# Editing a nanobody against a Phenylobacterium repeat protein

The target is a homing endonuclease associated repeat-containing protein from Phenylobacterium, possibly a single domain of it.

Target sequence: MTDRPRHRTATDDELLEDLRRLLDEHGKLTMSLIEASPITRSPNTYVRRFGSLTAAYARIGYKMSERQCAAAARFRRPQRNG

Starting nanobody: QVQLQESGGGLVQAGGSLRLSCAASGTILSIYPVGWYRQAPGKERELVAGITTSGGANYADSVKSRFTISRDNAKNTVYLQMNSLKPEDTAVYYCAALRVAGGINVYWGQGTQVTVSS

The target's site combines helical residues, including Glu17, Asp18, Arg21, Glu25, His26, Ser32 and Leu33, with a loop running from Ser37 to Arg41. Much of it is charged or polar, while Leu33, Pro38 and Ile39 offer nonpolar surface.

The binder meets this site with its three variable loops, CDR1 to CDR3, and part of its framework. Numbering is sequential along each chain and follows no antibody scheme. All structures and outcomes here are computed predictions, and real binding may differ. Each design makes one edit to the incumbent, the best design so far.

## Design 1: G56Y

Q: What happens when the binder's Gly56, in CDR2, becomes tyrosine?

A: G56Y is expected to help greatly, and this design becomes the incumbent. Glycine only grazes the target's Arg21, whereas tyrosine packs against it and forms a hydrogen bond with it. The gain plausibly comes from filling unused space with a ring that can lie along an arginine while also offering a polar hydroxyl.

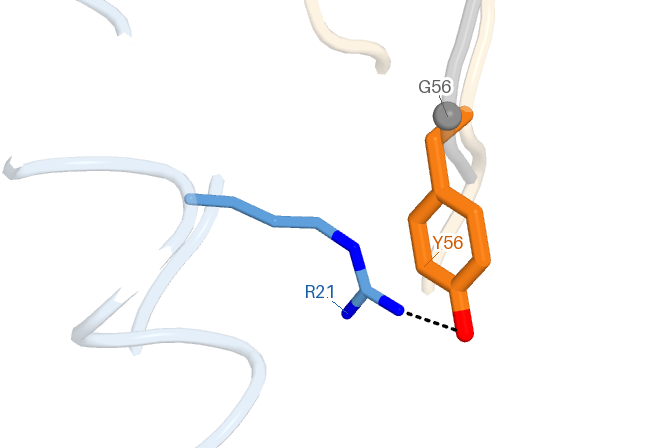
G56Y beside the target's Arg21, with the old side chain in gray, the new one in orange and the target in blue. These views use one predicted model apiece and draw its polar contacts as dashes; the text counts only contacts that most of the models share.

## Design 2: L98S

Q: How does the design fare with serine replacing the binder's Leu98, in CDR3?

A: L98S is expected to hurt badly, so leucine stays. In the incumbent it rests against the target's Ser37 and Pro38; with serine, the binder has no reliable predicted placement. A short, polar side chain probably cannot supply the nonpolar cover that leucine gives this loop.

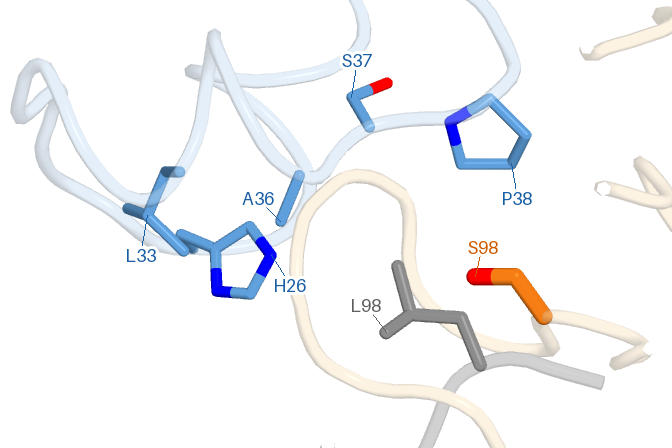
L98S with the target's His26, Leu33, Ala36, Ser37 and Pro38.

## Design 3: V34W

Q: What does tryptophan do in place of the binder's Val34, in CDR1?

A: V34W is expected to hurt and is dropped. Both side chains only skim the target's Pro38, so the added bulk brings no real packing. Elsewhere, the binder's Tyr56 loses its hydrogen bond to the target's Arg21, which suggests that the large ring disturbs the fit indirectly.

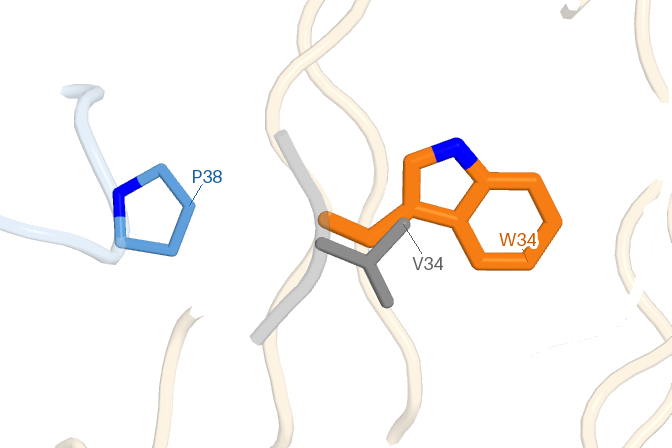
V34W with the target's Pro38.

## Design 4: N58S

Q: What follows from shortening the binder's Asn58, in CDR2, to serine?

A: This edit is expected to help, and N58S joins G56Y in the incumbent. Either residue hydrogen-bonds to the backbone of the target's Ile39, so the visible differences lie elsewhere. The binder's Tyr56 trades its hydrogen bond with the target's Arg21 for one with Asp18 and gains packing against Glu17. The binder's Pro33 now reaches the target's Glu25, while its Leu98 leaves the target's Ser37. The smaller serine may let CDR2 settle differently while keeping its hold on the backbone.

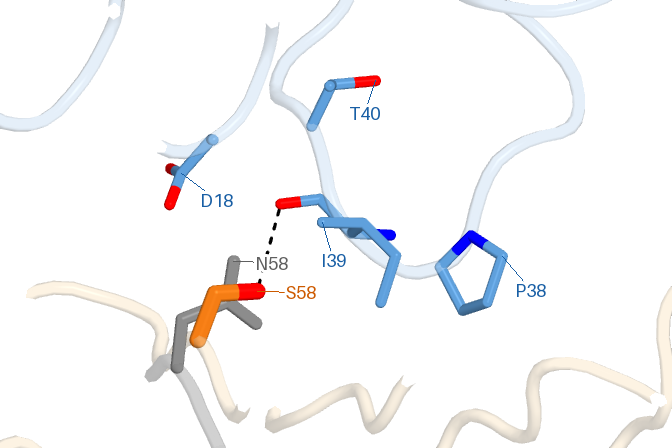
N58S with the target's Asp18, Pro38, Ile39 and Thr40.

## Design 5: P33D

Q: What if the binder's Pro33, in CDR1, becomes aspartate?

A: P33D is expected to make little difference, and the incumbent stands. Proline lies against the target's Glu25, His26 and Pro38. Aspartate keeps the Pro38 contact and hydrogen-bonds to His26, but brings its negative charge close to that of Glu25.

Elsewhere, the binder's Ser58 gains a hydrogen bond to the target's Asp18, its Leu98 meets the target's Ala36, and its Thr53 loses packing against Glu25. These gains and costs may roughly cancel.

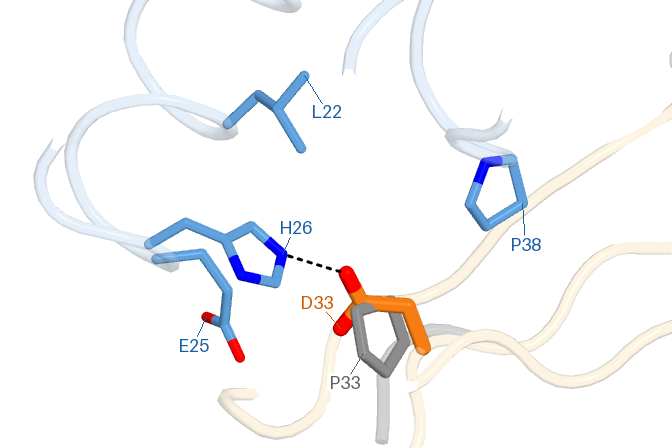
P33D with the target's Leu22, Glu25, His26 and Pro38.

## Design 6: T52S

Q: How does serine compare with the binder's Thr52, in CDR2?

A: T52S is expected neither to help nor to hurt, so threonine remains. Both residues sit against the target's Ile39, suggesting that threonine's extra methyl group is dispensable. The binder's Ser58 gains a hydrogen bond to the target's Asp18 and its Leu98 reaches the target's Ala36, while its Pro33 loses packing against the target's Glu25.

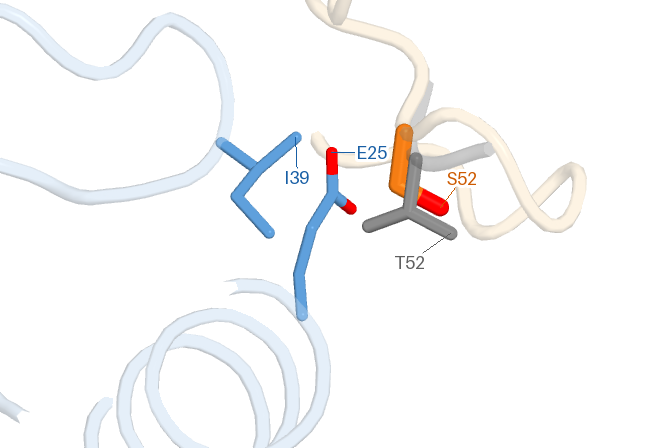
T52S with the target's Glu25 and Ile39.

## Design 7: V100N

Q: What comes of exchanging the binder's Val100, in CDR3, for asparagine?

A: The exchange is expected to hurt severely, and valine is retained. Valine leans on the target's His26, but the asparagine variant yields no dependable model of the complex. Although an amide could in principle hydrogen-bond to histidine, this spot seems to prefer nonpolar contact.

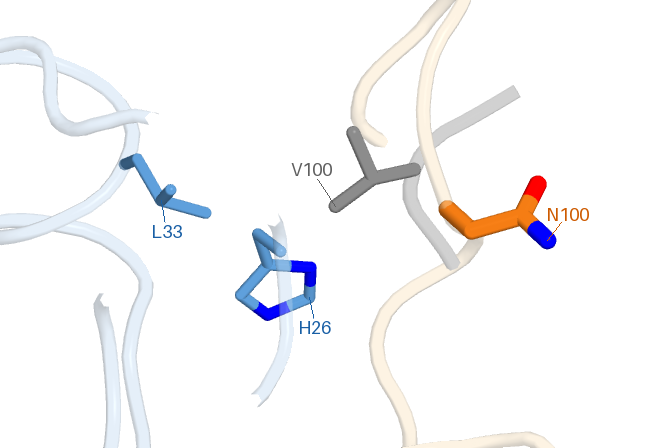
V100N laid onto the incumbent's pose, with the target's His26 and Leu33.

## Design 8: Y56Q

Q: What is the effect of glutamine in place of the binder's Tyr56?

A: Y56Q is expected to hurt a great deal and is set aside. By now this CDR2 tyrosine spans the target's Glu17, Asp18, Arg21 and Ile39, with a hydrogen bond to Asp18. With glutamine, the binder's position becomes uncertain. Glutamine can also form hydrogen bonds, so the broad, rigid ring is probably much of what tyrosine contributes.

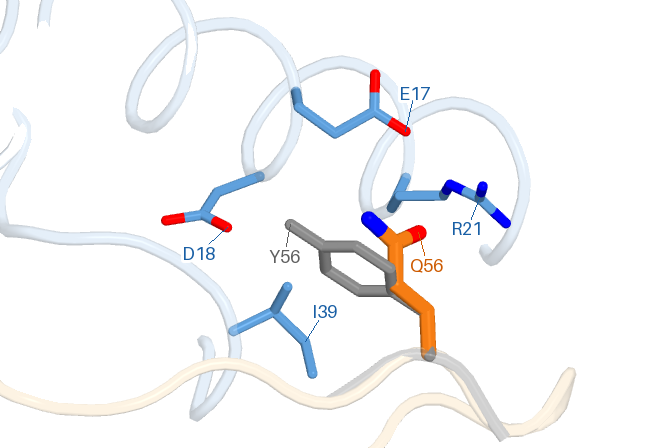
Y56Q laid onto the incumbent's pose, with the target's Glu17, Asp18, Arg21 and Ile39.

## Design 9: G35W

Q: What happens when the binder's Gly35, in CDR1, grows into tryptophan?

A: Tryptophan here is expected to hurt sharply, so glycine stays. Gly35 makes only glancing contact with the target's Pro38, and the variant has no convincing docked arrangement. A light contact need not mean spare room: the ring may crowd the target's loop or the binder's own side chains.

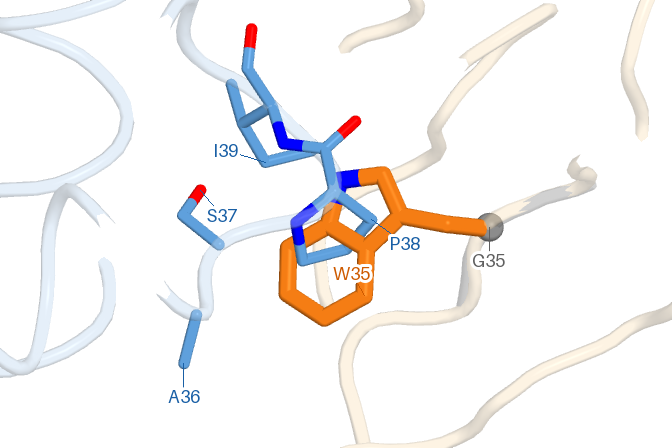
G35W laid onto the incumbent's pose, with the target's Ala36, Ser37, Pro38 and Ile39.

## Design 10: V106E

Q: How does the design respond to glutamate at the binder's Val106, in CDR3?

A: V106E is expected to hurt heavily and is not kept. Valine merely brushes the target's Ala36, yet with glutamate the complex cannot be modelled with confidence. So slight a contact does not explain the loss. Perhaps valine supports the shape of CDR3, or a charge is poorly accommodated here.

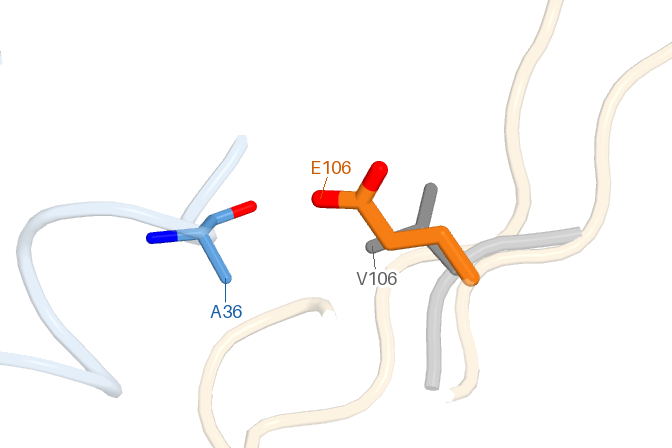
V106E laid onto the incumbent's pose, with the target's Ala36.

## Design 11: Y56R

Q: What does arginine do in place of the binder's Tyr56?

A: Y56R is expected to hurt greatly, leaving tyrosine in the incumbent. A positive charge might seem suited to the target's Glu17 and Asp18, but no trustworthy binding arrangement emerges. Tyrosine also contacts the target's Arg21 and Ile39, where arginine could meet repulsion and pack less well. Together with glycine and glutamine, this points to a preference for the aromatic ring.

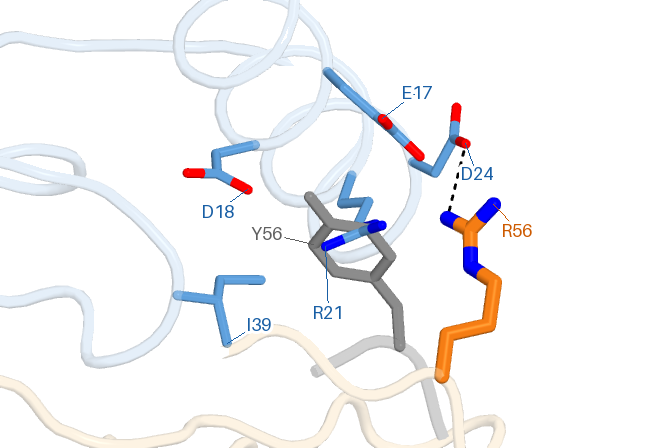
Y56R with the target's Glu17, Asp18, Arg21, Asp24 and Ile39.

## Design 12: Y32V

Q: What if the binder's Tyr32, in CDR1, becomes valine?

A: No real change is expected from Y32V, and it is not carried forward. Both residues make only marginal contact with the target's Glu25. Unlike the ring at binder position 56, this one appears to add little to the interface.

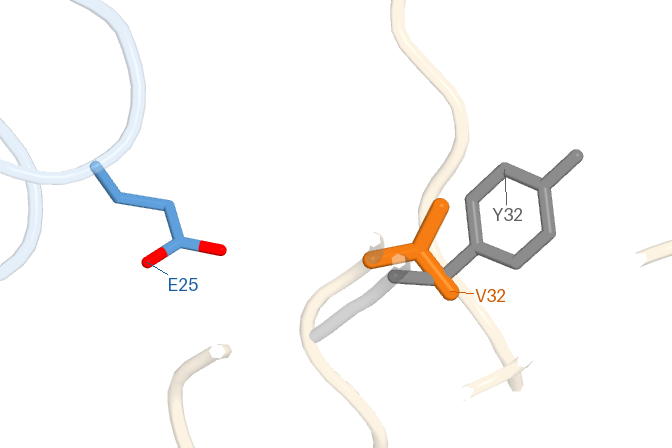
Y32V with the target's Glu25.

## Design 13: I104F

Q: How does phenylalanine compare with the binder's Ile104, in CDR3?

A: Phenylalanine is expected to hurt badly, so isoleucine remains. Isoleucine fits against the target's Ser32 and Leu33, while the variant cannot be placed reliably. Both side chains are hydrophobic, which suggests that size and shape matter: a larger, flat ring may not fit where a branched chain does.

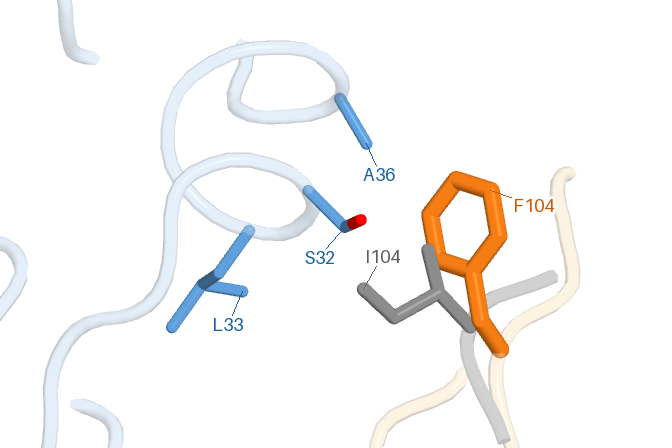
I104F laid onto the incumbent's pose, with the target's Ser32, Leu33 and Ala36.

## Design 14: G50F

Q: What follows when the binder's Gly50, in CDR2, becomes phenylalanine?

A: G50F is expected to hurt severely and is discarded. Glycine lies just within reach of the target's Pro38 and Ile39, and with phenylalanine the predicted complex is poorly defined. As at binder position 35, having no side chain may leave the room that this target loop needs.

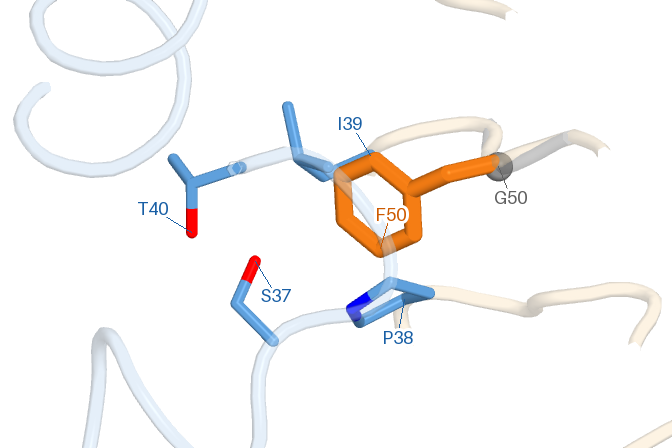
G50F laid onto the incumbent's pose, with the target's Ser37, Pro38, Ile39 and Thr40.

## Design 15: S54R

Q: What is the effect of arginine at the binder's Ser54, in CDR2?

A: S54R is expected to help, and it enters the incumbent alongside G56Y and N58S. Serine and arginine alike have hardly any contact with the target's Glu25, so the contacts do not explain the gain. Longer-range attraction to the target's acidic residues is one possibility.

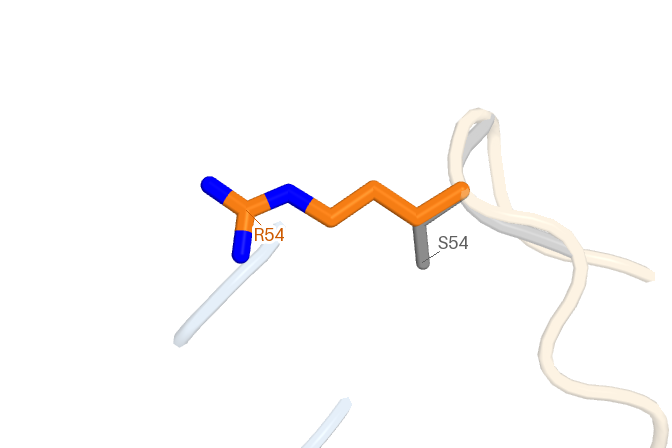
S54R, with no target residue close enough to be drawn.

## Design 16: P33D

Q: With Arg54 now in the binder, what does aspartate do in place of its Pro33?

A: P33D is again expected to leave things about level, so proline stays. Aspartate retains proline's packing against the target's Glu25 and Pro38 and hydrogen-bonds to His26, but still puts like charges together at Glu25.

The binder also gains a backbone-to-backbone hydrogen bond from Gly50 to the target's Pro38, packing from Thr52 to the target's Glu25, and a hydrogen bond from Ser58 to the target's Asp18. Its Leu98 loses packing against Pro38. That loss and the repulsion may offset the added contacts.

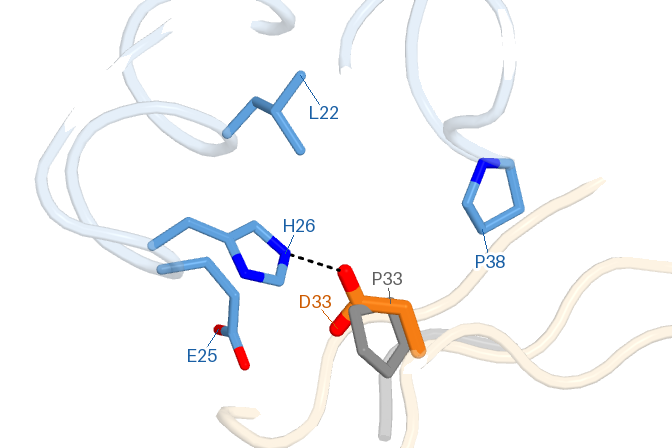
P33D with the target's Leu22, Glu25, His26 and Pro38.

## Design 17: I51V

Q: What comes of trimming the binder's Ile51, in CDR2, to valine?

A: The expected effect of I51V is negligible, and the incumbent is unchanged. Either residue scarcely reaches the target's Ile39, so this conservative edit probably leaves the contact surface much as it is.

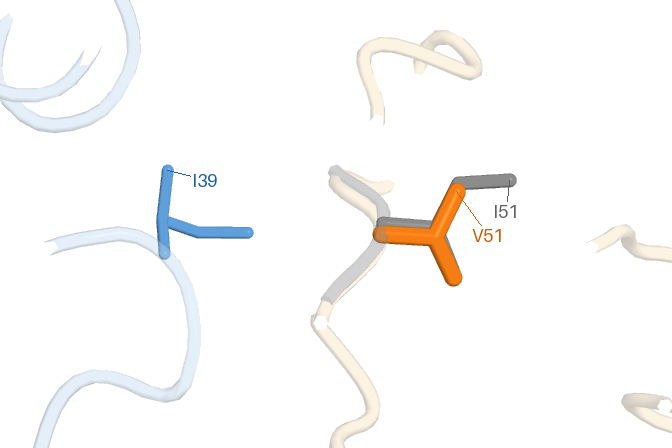
I51V with the target's Ile39.

## The resulting design: S54R/G56Y/N58S

The best design carries S54R/G56Y/N58S, all in CDR2. Together these edits are expected to help greatly relative to the start, although the predicted interface is only moderately confident.

Final sequence: QVQLQESGGGLVQAGGSLRLSCAASGTILSIYPVGWYRQAPGKERELVAGITTRGYASYADSVKSRFTISRDNAKNTVYLQMNSLKPEDTAVYYCAALRVAGGINVYWGQGTQVTVSS

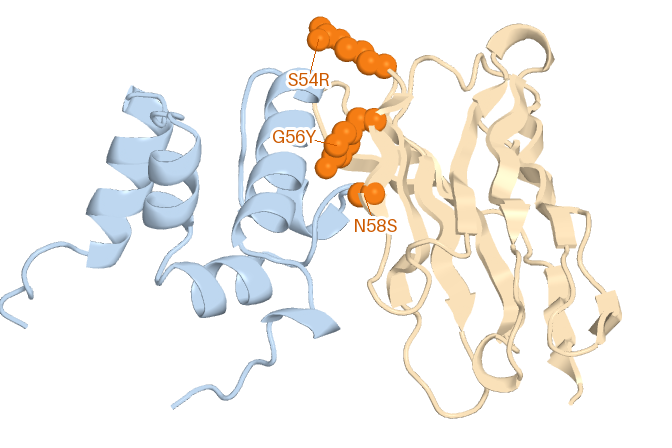
The whole final complex, with the target in pale blue, the binder in pale orange and the side chains of S54R/G56Y/N58S as orange spheres.

## What this target wants from a binder

The predictions favor tyrosine at binder position 56, lying across the target's Glu17, Asp18, Arg21 and Ile39. They prefer serine to asparagine at 58, where the binder hydrogen-bonds to the Ile39 backbone, and arginine to serine at 54, for reasons that remain unclear.

In CDR3 they favor branched, nonpolar side chains: Leu98 against the target's Pro38, Val100 against its His26, and Ile104 against its Ser32 and Leu33.

Other modelled contacts go untested by any edit. The binder's Thr53 hydrogen-bonds to the target's Glu25, and its framework Leu47 rests on the target's Pro38. Its Asp61 and Lys64 form salt bridges with the target's Arg41 and Glu14, respectively.

Binder positions 32, 33, 51 and 52 tolerate the replacements tried, without benefit. The predictions disfavor large rings at 34, 35, 50 and 104, serine at 98, asparagine at 100, glutamate at 106, and glutamine or arginine at 56. Overall, they favor an aromatic ring against the target's charged helix, compact nonpolar contacts from CDR3, and room for the loop carrying the target's Pro38 and Ile39.